Student: The target is the CSON005000 protein from Culicoides: MPSGTQGFDYINEVTIGGHKTDIVCHKFKNQTLLIVTQYGKMANVLSVENQVFNGAMTNKQKVYEIKPKLGNVSDETQGAIRYLMNYLQCNNLIISLALKVINKDILIELRDELGKIQCLK

The starting minibinder is: NKKERKKKYEKLMKDQKEKFQKIVDETIKENPDKSPDETLKIIKDRLEKALWKGVLNFLSAFADTDAILELVDLHKEAIKKAEEILEKKENQ

Folding the sequences together gives this model.
């Protein structure tokens, strides 16, 4: 488990799809921040909120509202975010996602690495 | 000590705003023979890197998510200023 540098809940460098990948996660009171970058930069920022309509979950499918805050965000990137959110336990997220390649294998690798992160649970 | 953290936060945001403006000004000055579109692309890349460094420098120490949105707003302001400067040069 990486130590918190300057008070981060999680900061680490991992390899995803053969590329150096910086991951930062920090849990605030009402939202969680997740940054995943293979470029050493933040080209986008999006807010993601789980839409819970009545407080009781009667099915397992979650509905997420994604609002871009910075950058032009491709449909591919939004789809990747929705895929990842299905495996995360947080209901309210600010995310920056910058991968060199988005495909099924890469997302599975990333999902598995994110699953190790306590502040996302 | 929340009061000392607030003062550090405000100083870091001021410093980050100045860094963004410096990136804009220097990139334009360094690339006089590039088109406005090419120059803006370089500015965007440099500002995105600076945003990452800014988040790493102070996010977890001082902020709720409003700090991230404030950094995003500063980034957007820098882009807008760059576009205004480059548009004026193009019209000359």
């Amino acid at each position: 488990m990486p130590s918190g540098t300057q008070g981060f809940d999680y900061i680490n460098e991992v390899t995803i799809g053969g590329h150096k990948t910086d991951i930062v996660c920090h849990k605030f009171k009402n939202q969680t921040l997740l940054i995943v970058t293979q470029y050493g930069k933040m080209a986008n920022v999006l807010s993601v909120e789980n839409q819970v309509f009545n407080g009781a979950m009667t099915n397992k499918q979650k509905v997420y509202e994604i609002k871009p805050k910075l950058g032009n965000v491709s449909d591919e990137t939004q789809g990747a975010i929705r895929y990842l959110m299905n495996y995360l336990q947080c209901n309210n997220l600010i995310i920056s996602l910058a991968l060199k390649v988005i495909n099924k294998d890469i997302l599975i690798e990333l999902r598995d690495e994110l699953g190790k992160i306590q502040c996302l649970k | 000590n929340k009061k000392e953290r607030k003062k550090k936060y405000e100083k870091l945001m001021k410093d980050q705003k100045e860094k963004f403006q410096k990136i804009v000004d220097e990139t334009i000055k360094e690339n006089p023979d590039k088109s406005p579109d090419e120059t803006l692309k370089i500015i965007k890349d440099r500002l995105e890197k600076a945003l990452w460094k800014g988040v790493l420098n102070f996010l977890s120490a001082f902020a709720d998510t409003d700090a991230i949105l404030e950094l995003v707003d500063l980034h957007k302001e820098a882009i807008k200023k760059a576009e205004e400067i480059l548009e004026k040069k193009e019209n000359q």

All structures and outcomes here come from computation, not experiment.

The first variant changes leucine 59 to threonine. In the binder's second helix, Leu59 rests against the target's Phe8, Phe28 and Leu33. What happens?

Tutor: It scores about level with the starting design, which stays. Thr59 keeps Phe8 and gives up the other two, but meets the target's Gly7 and hydrogen-bonds to its Gln6 backbone. The polar contact may offset the lost packing.

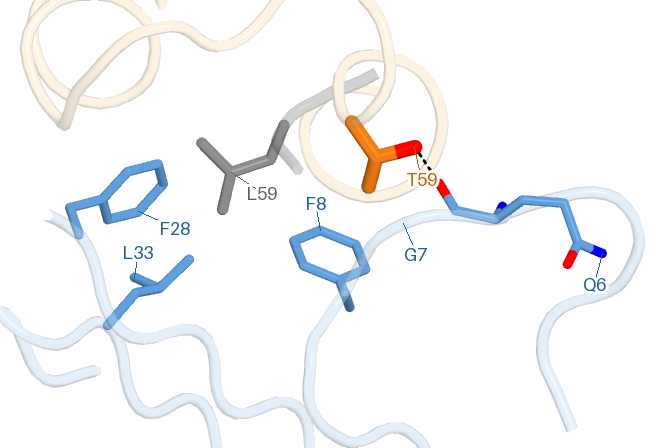
Leucine 59 to threonine near target Gln6, Phe8 and Phe28, with the old side chain gray, the new one orange and target residues blue. Only one of the repeated predictions is pictured each time, with dashes for its possible hydrogen bonds; the text follows the consensus of the predictions, so the two can differ.

Student: What about valine 55 to phenylalanine? Val55, in the same helix, touches the target's Met42.

Tutor: Predicted affinity is far lower. The ring reaches the target's Phe8, Val24, Leu33 and Ile35 as well, while binder Val72 loses target Leu70. Perhaps the extra bulk shifts the binder out of its fit.

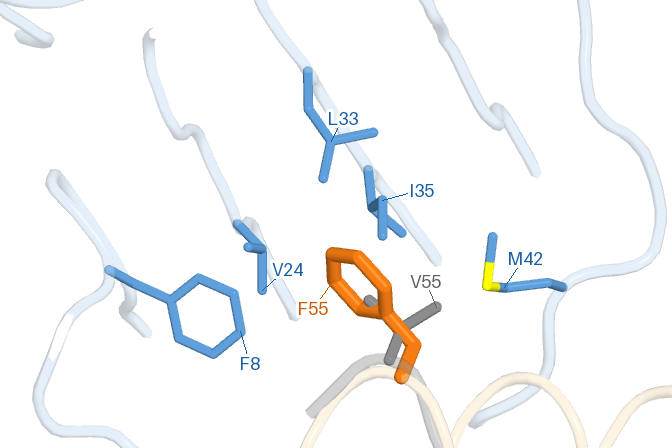
Valine 55 to phenylalanine, with target Phe8, Val24, Leu33, Ile35 and Met42.

Student: And aspartate 64 to phenylalanine? This loop residue only grazes the target's Phe28.

Tutor: The calculation strongly disfavors it. Phe64 also just grazes Phe28. Despite new contacts elsewhere, binder Thr65 loses target Gln31, including a hydrogen bond, and Ile94. The loop probably rearranges without burying the ring.

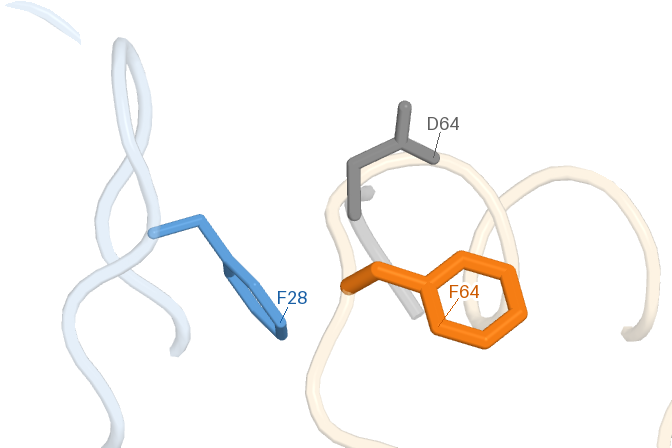
Aspartate 64 to phenylalanine, with target Phe28.

Student: In the third helix, Lys76 touches the target's Leu70 and hydrogen-bonds to its Lys69 backbone. How does lysine 76 to tryptophan fare?

Tutor: It scores far below the starting design, and the complex is too uncertain to read contacts from. A large, rigid ring may not fit here.

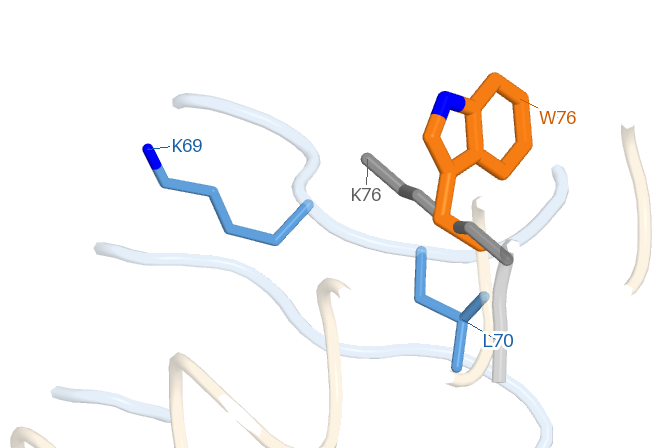
Lysine 76 to tryptophan, with target Lys69 and Leu70.

Student: Next is lysine 49 to methionine. Lys49, in the second helix, lies against the target's Lys41.

Tutor: That is expected to hurt badly, and no reliable binding arrangement emerges. Separating two positive charges might sound useful, and the contacts leave the result unexplained.

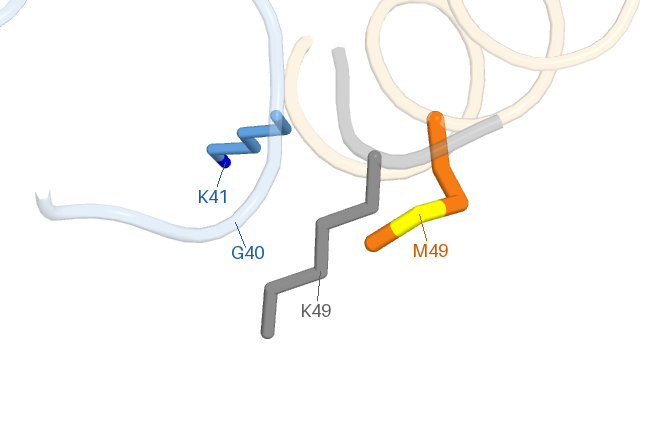
Lysine 49 to methionine, with target Gly40 and Lys41.

Student: One variant combines glutamate 48 to phenylalanine, leucine 56 to asparagine, phenylalanine 58 to isoleucine and isoleucine 68 to leucine. Glu48 lies along the target's Lys41, Met42 and Ala43, with a salt bridge to Lys41 and a backbone hydrogen bond to Met42. Leu56 touches target Phe8, Ile68 touches target Leu33, and Phe58 has no consistent partner.

Tutor: Together they are predicted to be very harmful, leaving the binder's placement uncertain. Putting a polar group beside Phe8 or a ring at position 48 could be costly, but no single substitution can be blamed.

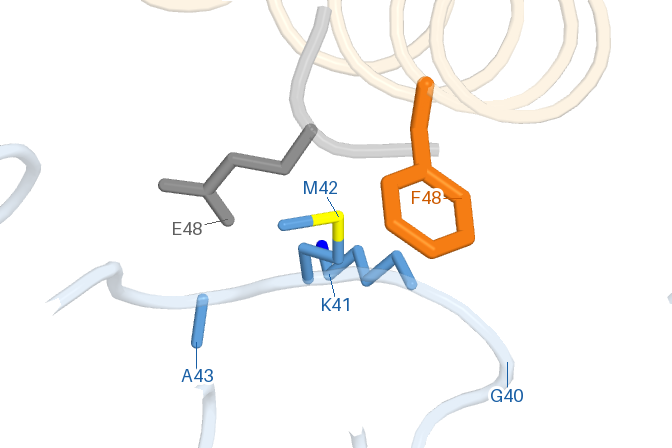
Glutamate 48 to phenylalanine, one of the combined substitutions, with target Lys41, Met42 and Ala43.

Student: What of leucine 51 to glutamate? Leu51, in the second helix, sits against the target's Met42.

Tutor: Predicted affinity falls sharply, with no dependable structure for the complex. A charged carboxylate is probably a poor partner for the nonpolar methionine.

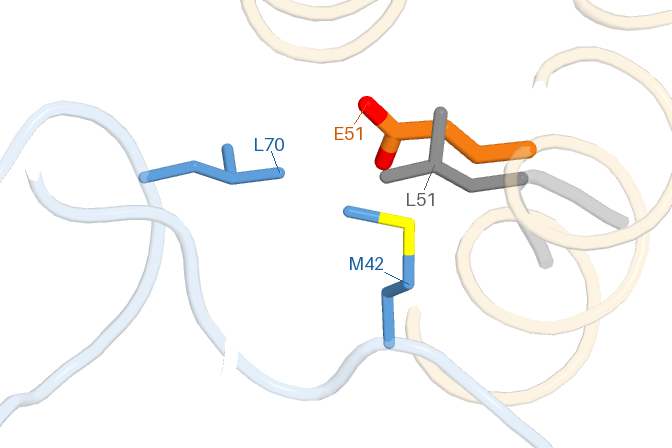
Leucine 51 to glutamate, with target Met42 and Leu70.

Student: How about glutamate 48 to aspartate, alone? Glu48 has that salt bridge to target Lys41 and backbone bond to Met42.

Tutor: It scores above the starting design and becomes the best design so far. Asp48 loses the salt bridge but keeps the backbone bond and the packing along Lys41, Met42 and Ala43. A shorter side chain may sit more comfortably against this target loop.

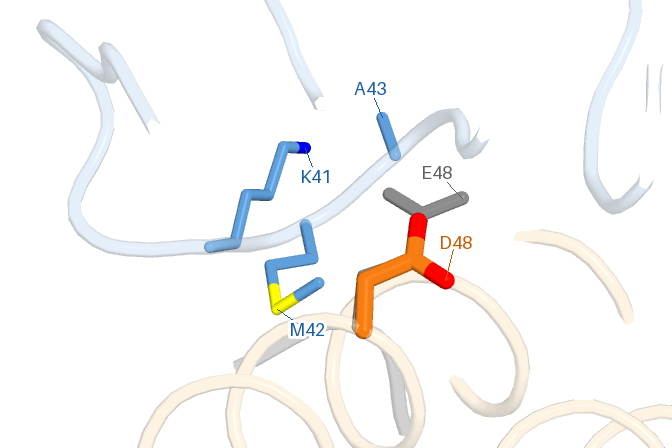
Glutamate 48 to aspartate, with target Lys41, Met42 and Ala43.

Student: Then tryptophan 52 to tyrosine? From the second helix, Trp52 covers the target's Asp22, Val24, Ile35, Thr37, Gly40, Lys41 and Met42.

Tutor: The calculation favors it, so it is carried forward with Asp48. Tyr52 keeps all those neighbors except Val24, which binder Leu56 picks up, and hydrogen-bonds to Asp22. The likely advantage is a ring that covers the nonpolar patch while offering the acid a hydroxyl.

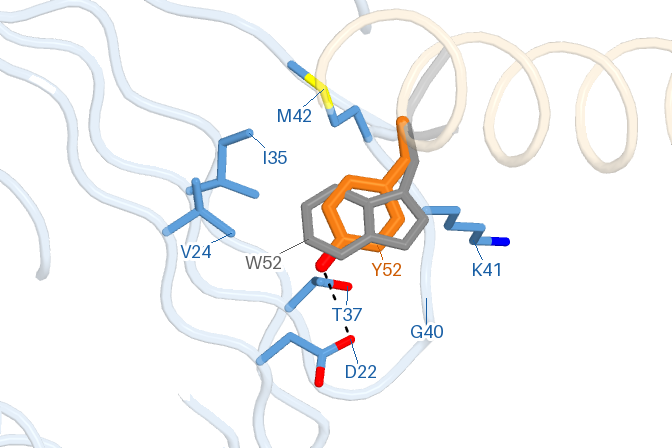
Tryptophan 52 to tyrosine, with target Asp22, Val24, Ile35 and Met42.

Student: What does aspartate 48 to asparagine do? Asp48 lies along target Lys41, Met42 and Ala43.

Tutor: It is predicted to be harmless but no improvement, so Asp48 stays. Asn48 keeps Ala43 and the backbone bond to Met42, and lets go of Lys41, against which binder Asp45 now rests. Short length seems to matter more here than charge.

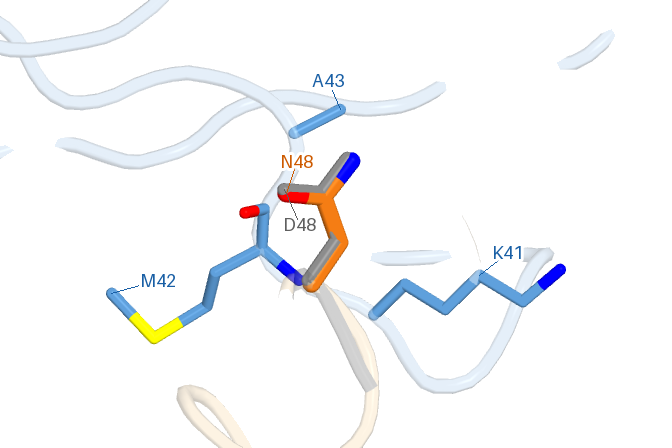
Aspartate 48 to asparagine, with target Lys41, Met42 and Ala43.

Student: Another variant combines alanine 63 to proline, aspartate 64 to glutamate, leucine 69 to glutamine and lysine 76 to valine. In the loop, Ala63 and Asp64 skim the target's Phe28. In the third helix, Leu69 touches target Lys69 and Ile94, and Lys76 touches Leu70 and bonds to the Lys69 backbone.

Tutor: This is expected to help, and all four enter the best design so far. Pro63 meets the target's Gly7, and its backbone hydrogen-bonds to His26. Glu64 has no lasting contact, while Gln69 and Val76 only brush the target. Elsewhere in the binder, Thr65 releases target Phe28 and Gln31, Asp66 gains Phe28, Leu59 gains Leu33, and Lys44 bonds to the Ala43 backbone. Proline may steady the loop, though the gain belongs to the whole set.

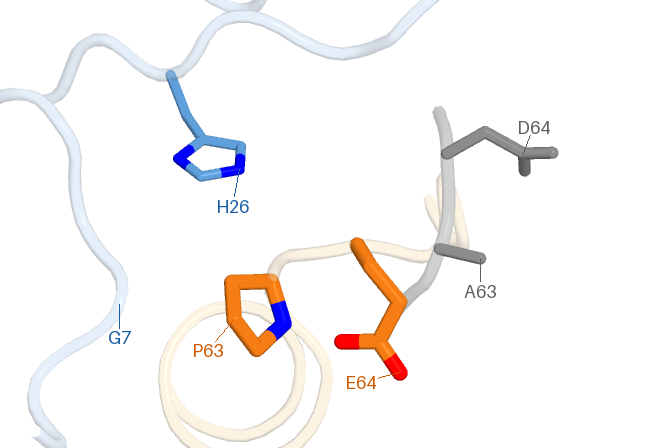
Alanine 63 to proline and aspartate 64 to glutamate, with target Gly7 and His26 and the old binder overlaid on the new pose.

Student: What about proline 63 to glutamine, at that contact with target Gly7 and His26?

Tutor: Predicted affinity is lower, so Pro63 stays. Gln63 hydrogen-bonds to both residues, and binder Thr65 regains Phe28. However, binder Leu59 loses His26 and Leu33, and Asp66 loses Phe28. This suggests that proline's rigidity supports the surrounding packing.

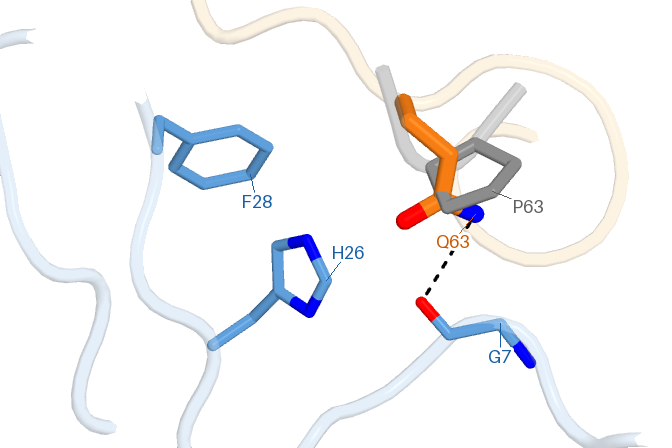
Proline 63 to glutamine, with target Gly7, His26 and Phe28.

Student: And serine 60 to glutamine? Ser60, in the second helix, makes slight contact with the target's Phe8.

Tutor: It scores about the same as the best design so far and is not kept. Gln60 brushes the target's Ser3 and the stretch from Thr5 to Phe8, probably too lightly to matter.

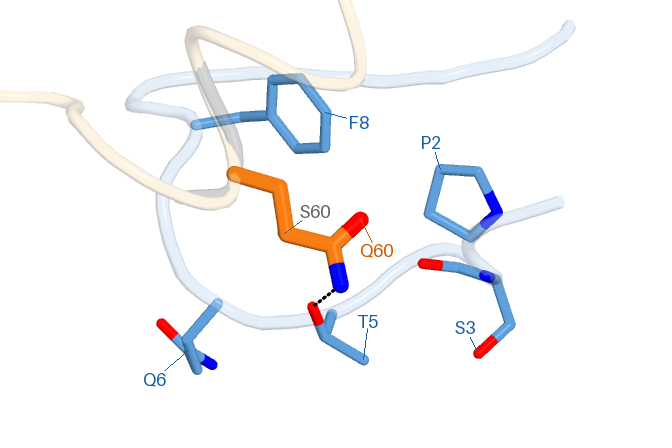
Serine 60 to glutamine, with target Ser3, Thr5, Gln6 and Phe8.

Student: How does lysine 49 to glutamine fare, where Lys49 rests against target Lys41?

Tutor: Predicted affinity is essentially unchanged, and Lys49 stays. Gln49 keeps that contact, although binder Asp48 loses its own with Lys41. Positive charge appears dispensable. Polarity may matter, but methionine was tried in an earlier design, so the comparison is imperfect.

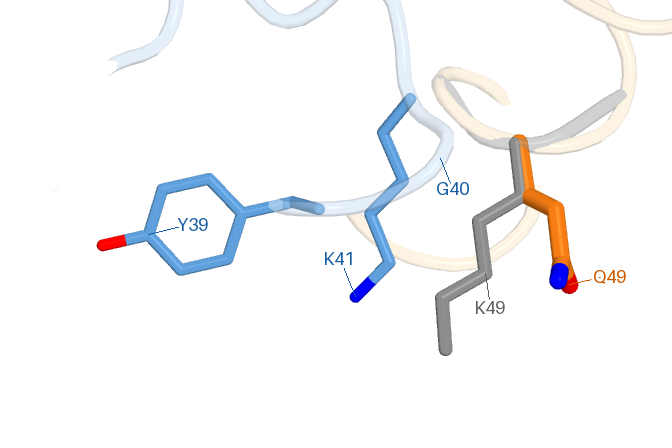
Lysine 49 to glutamine, with target Tyr39, Gly40 and Lys41.

Student: What about aspartate 66 to phenylalanine? In the loop, Asp66 touches the target's Phe28 and hydrogen-bonds to its Gln31.

Tutor: The calculation is about indifferent, so Asp66 remains. Phe66 touches both and adds target Ile94, but the hydrogen bond goes and binder Ile68 loses Ile94. The gains and losses plausibly cancel.

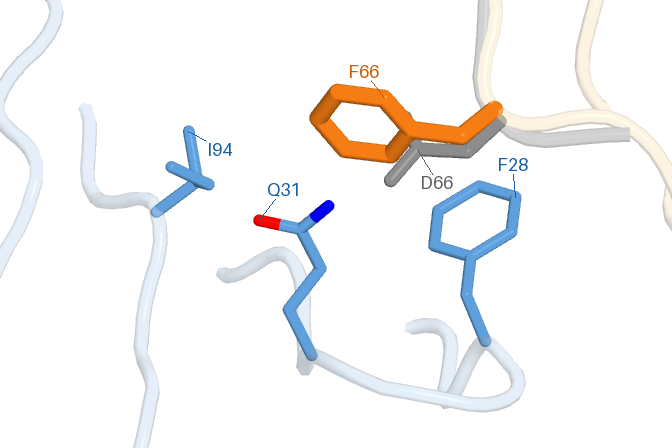
Aspartate 66 to phenylalanine, with target Phe28, Gln31 and Ile94.

Student: Now take aspartate 45 to glutamate, leucine 59 to alanine, aspartate 66 to tryptophan and isoleucine 68 to glutamate together. Asp45 forms a salt bridge with the target's Lys41. Leu59 touches target Phe8, His26, Phe28 and Leu33; Asp66 meets Phe28 and Gln31; and Ile68 touches Phe28, Leu33 and Ile94.

Tutor: The variant scores far below the best design so far. Glu45 keeps the salt bridge, and Trp66 bonds to Gln31 while touching Phe28, Leu33 and Ile94. But Ala59 retains only Phe8, Glu68 only Ile94, and binder Val72 loses target Lys69. Less nonpolar cover and a charge beside that patch are plausible causes, though the effects cannot be separated.

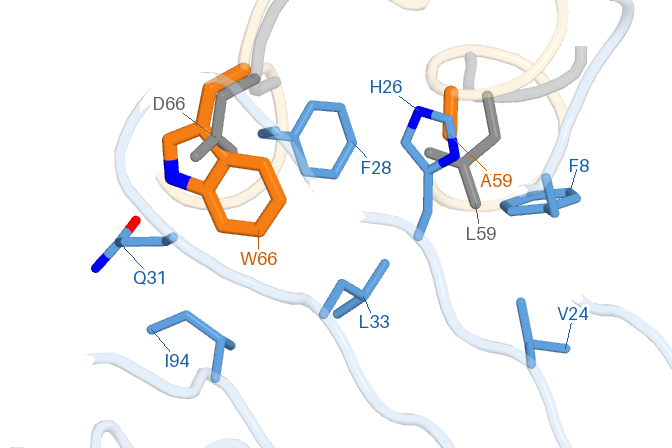
Leucine 59 to alanine and aspartate 66 to tryptophan, with target Phe8, Phe28, Gln31, Leu33 and Ile94.

Student: Which design comes out best overall?

Tutor: The one carrying Asp48, Tyr52, Pro63, Glu64, Gln69 and Val76. It scores far above the start, and its interface is predicted with confidence. Its sequence is: NKKERKKKYEKLMKDQKEKFQKIVDETIKENPDKSPDETLKIIKDRLDKALYKGVLNFLSAFPETDAIQELVDLHVEAIKKAEEILEKKENQ

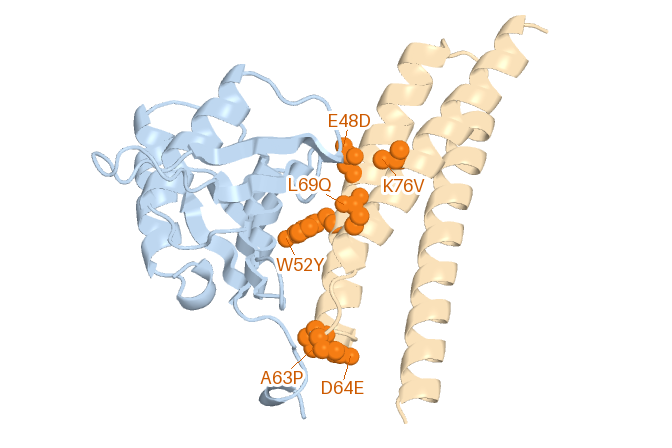
The final complex, with the target pale blue, the binder pale orange and side chains that differ from the start as orange spheres.

Student: So what does this target want from a binder?

Tutor: The predictions favor nonpolar side chains of modest size over its hydrophobic surface: binder Leu51 and Val55 on target Met42, Leu56 on Phe8 and Val24, and Leu59 and Ile68 on Phe28 and Leu33, though threonine is tolerated at 59. Binder Val72 and His75 extend the interface to target Val45, Lys69 and Leu70.

They also favor tyrosine at binder position 52, bonding to target Asp22, a short polar residue at 48 beside the Met42 backbone, and proline at 63 near Gly7 and His26. Binder Asp45 supplies a salt bridge to target Lys41, while positions 49, 60 and 66 allow some variation.

They argue against glutamate at 51, methionine at 49, and the large rings tried at 55, 64 and 76. Touching more of this target does not by itself raise predicted affinity.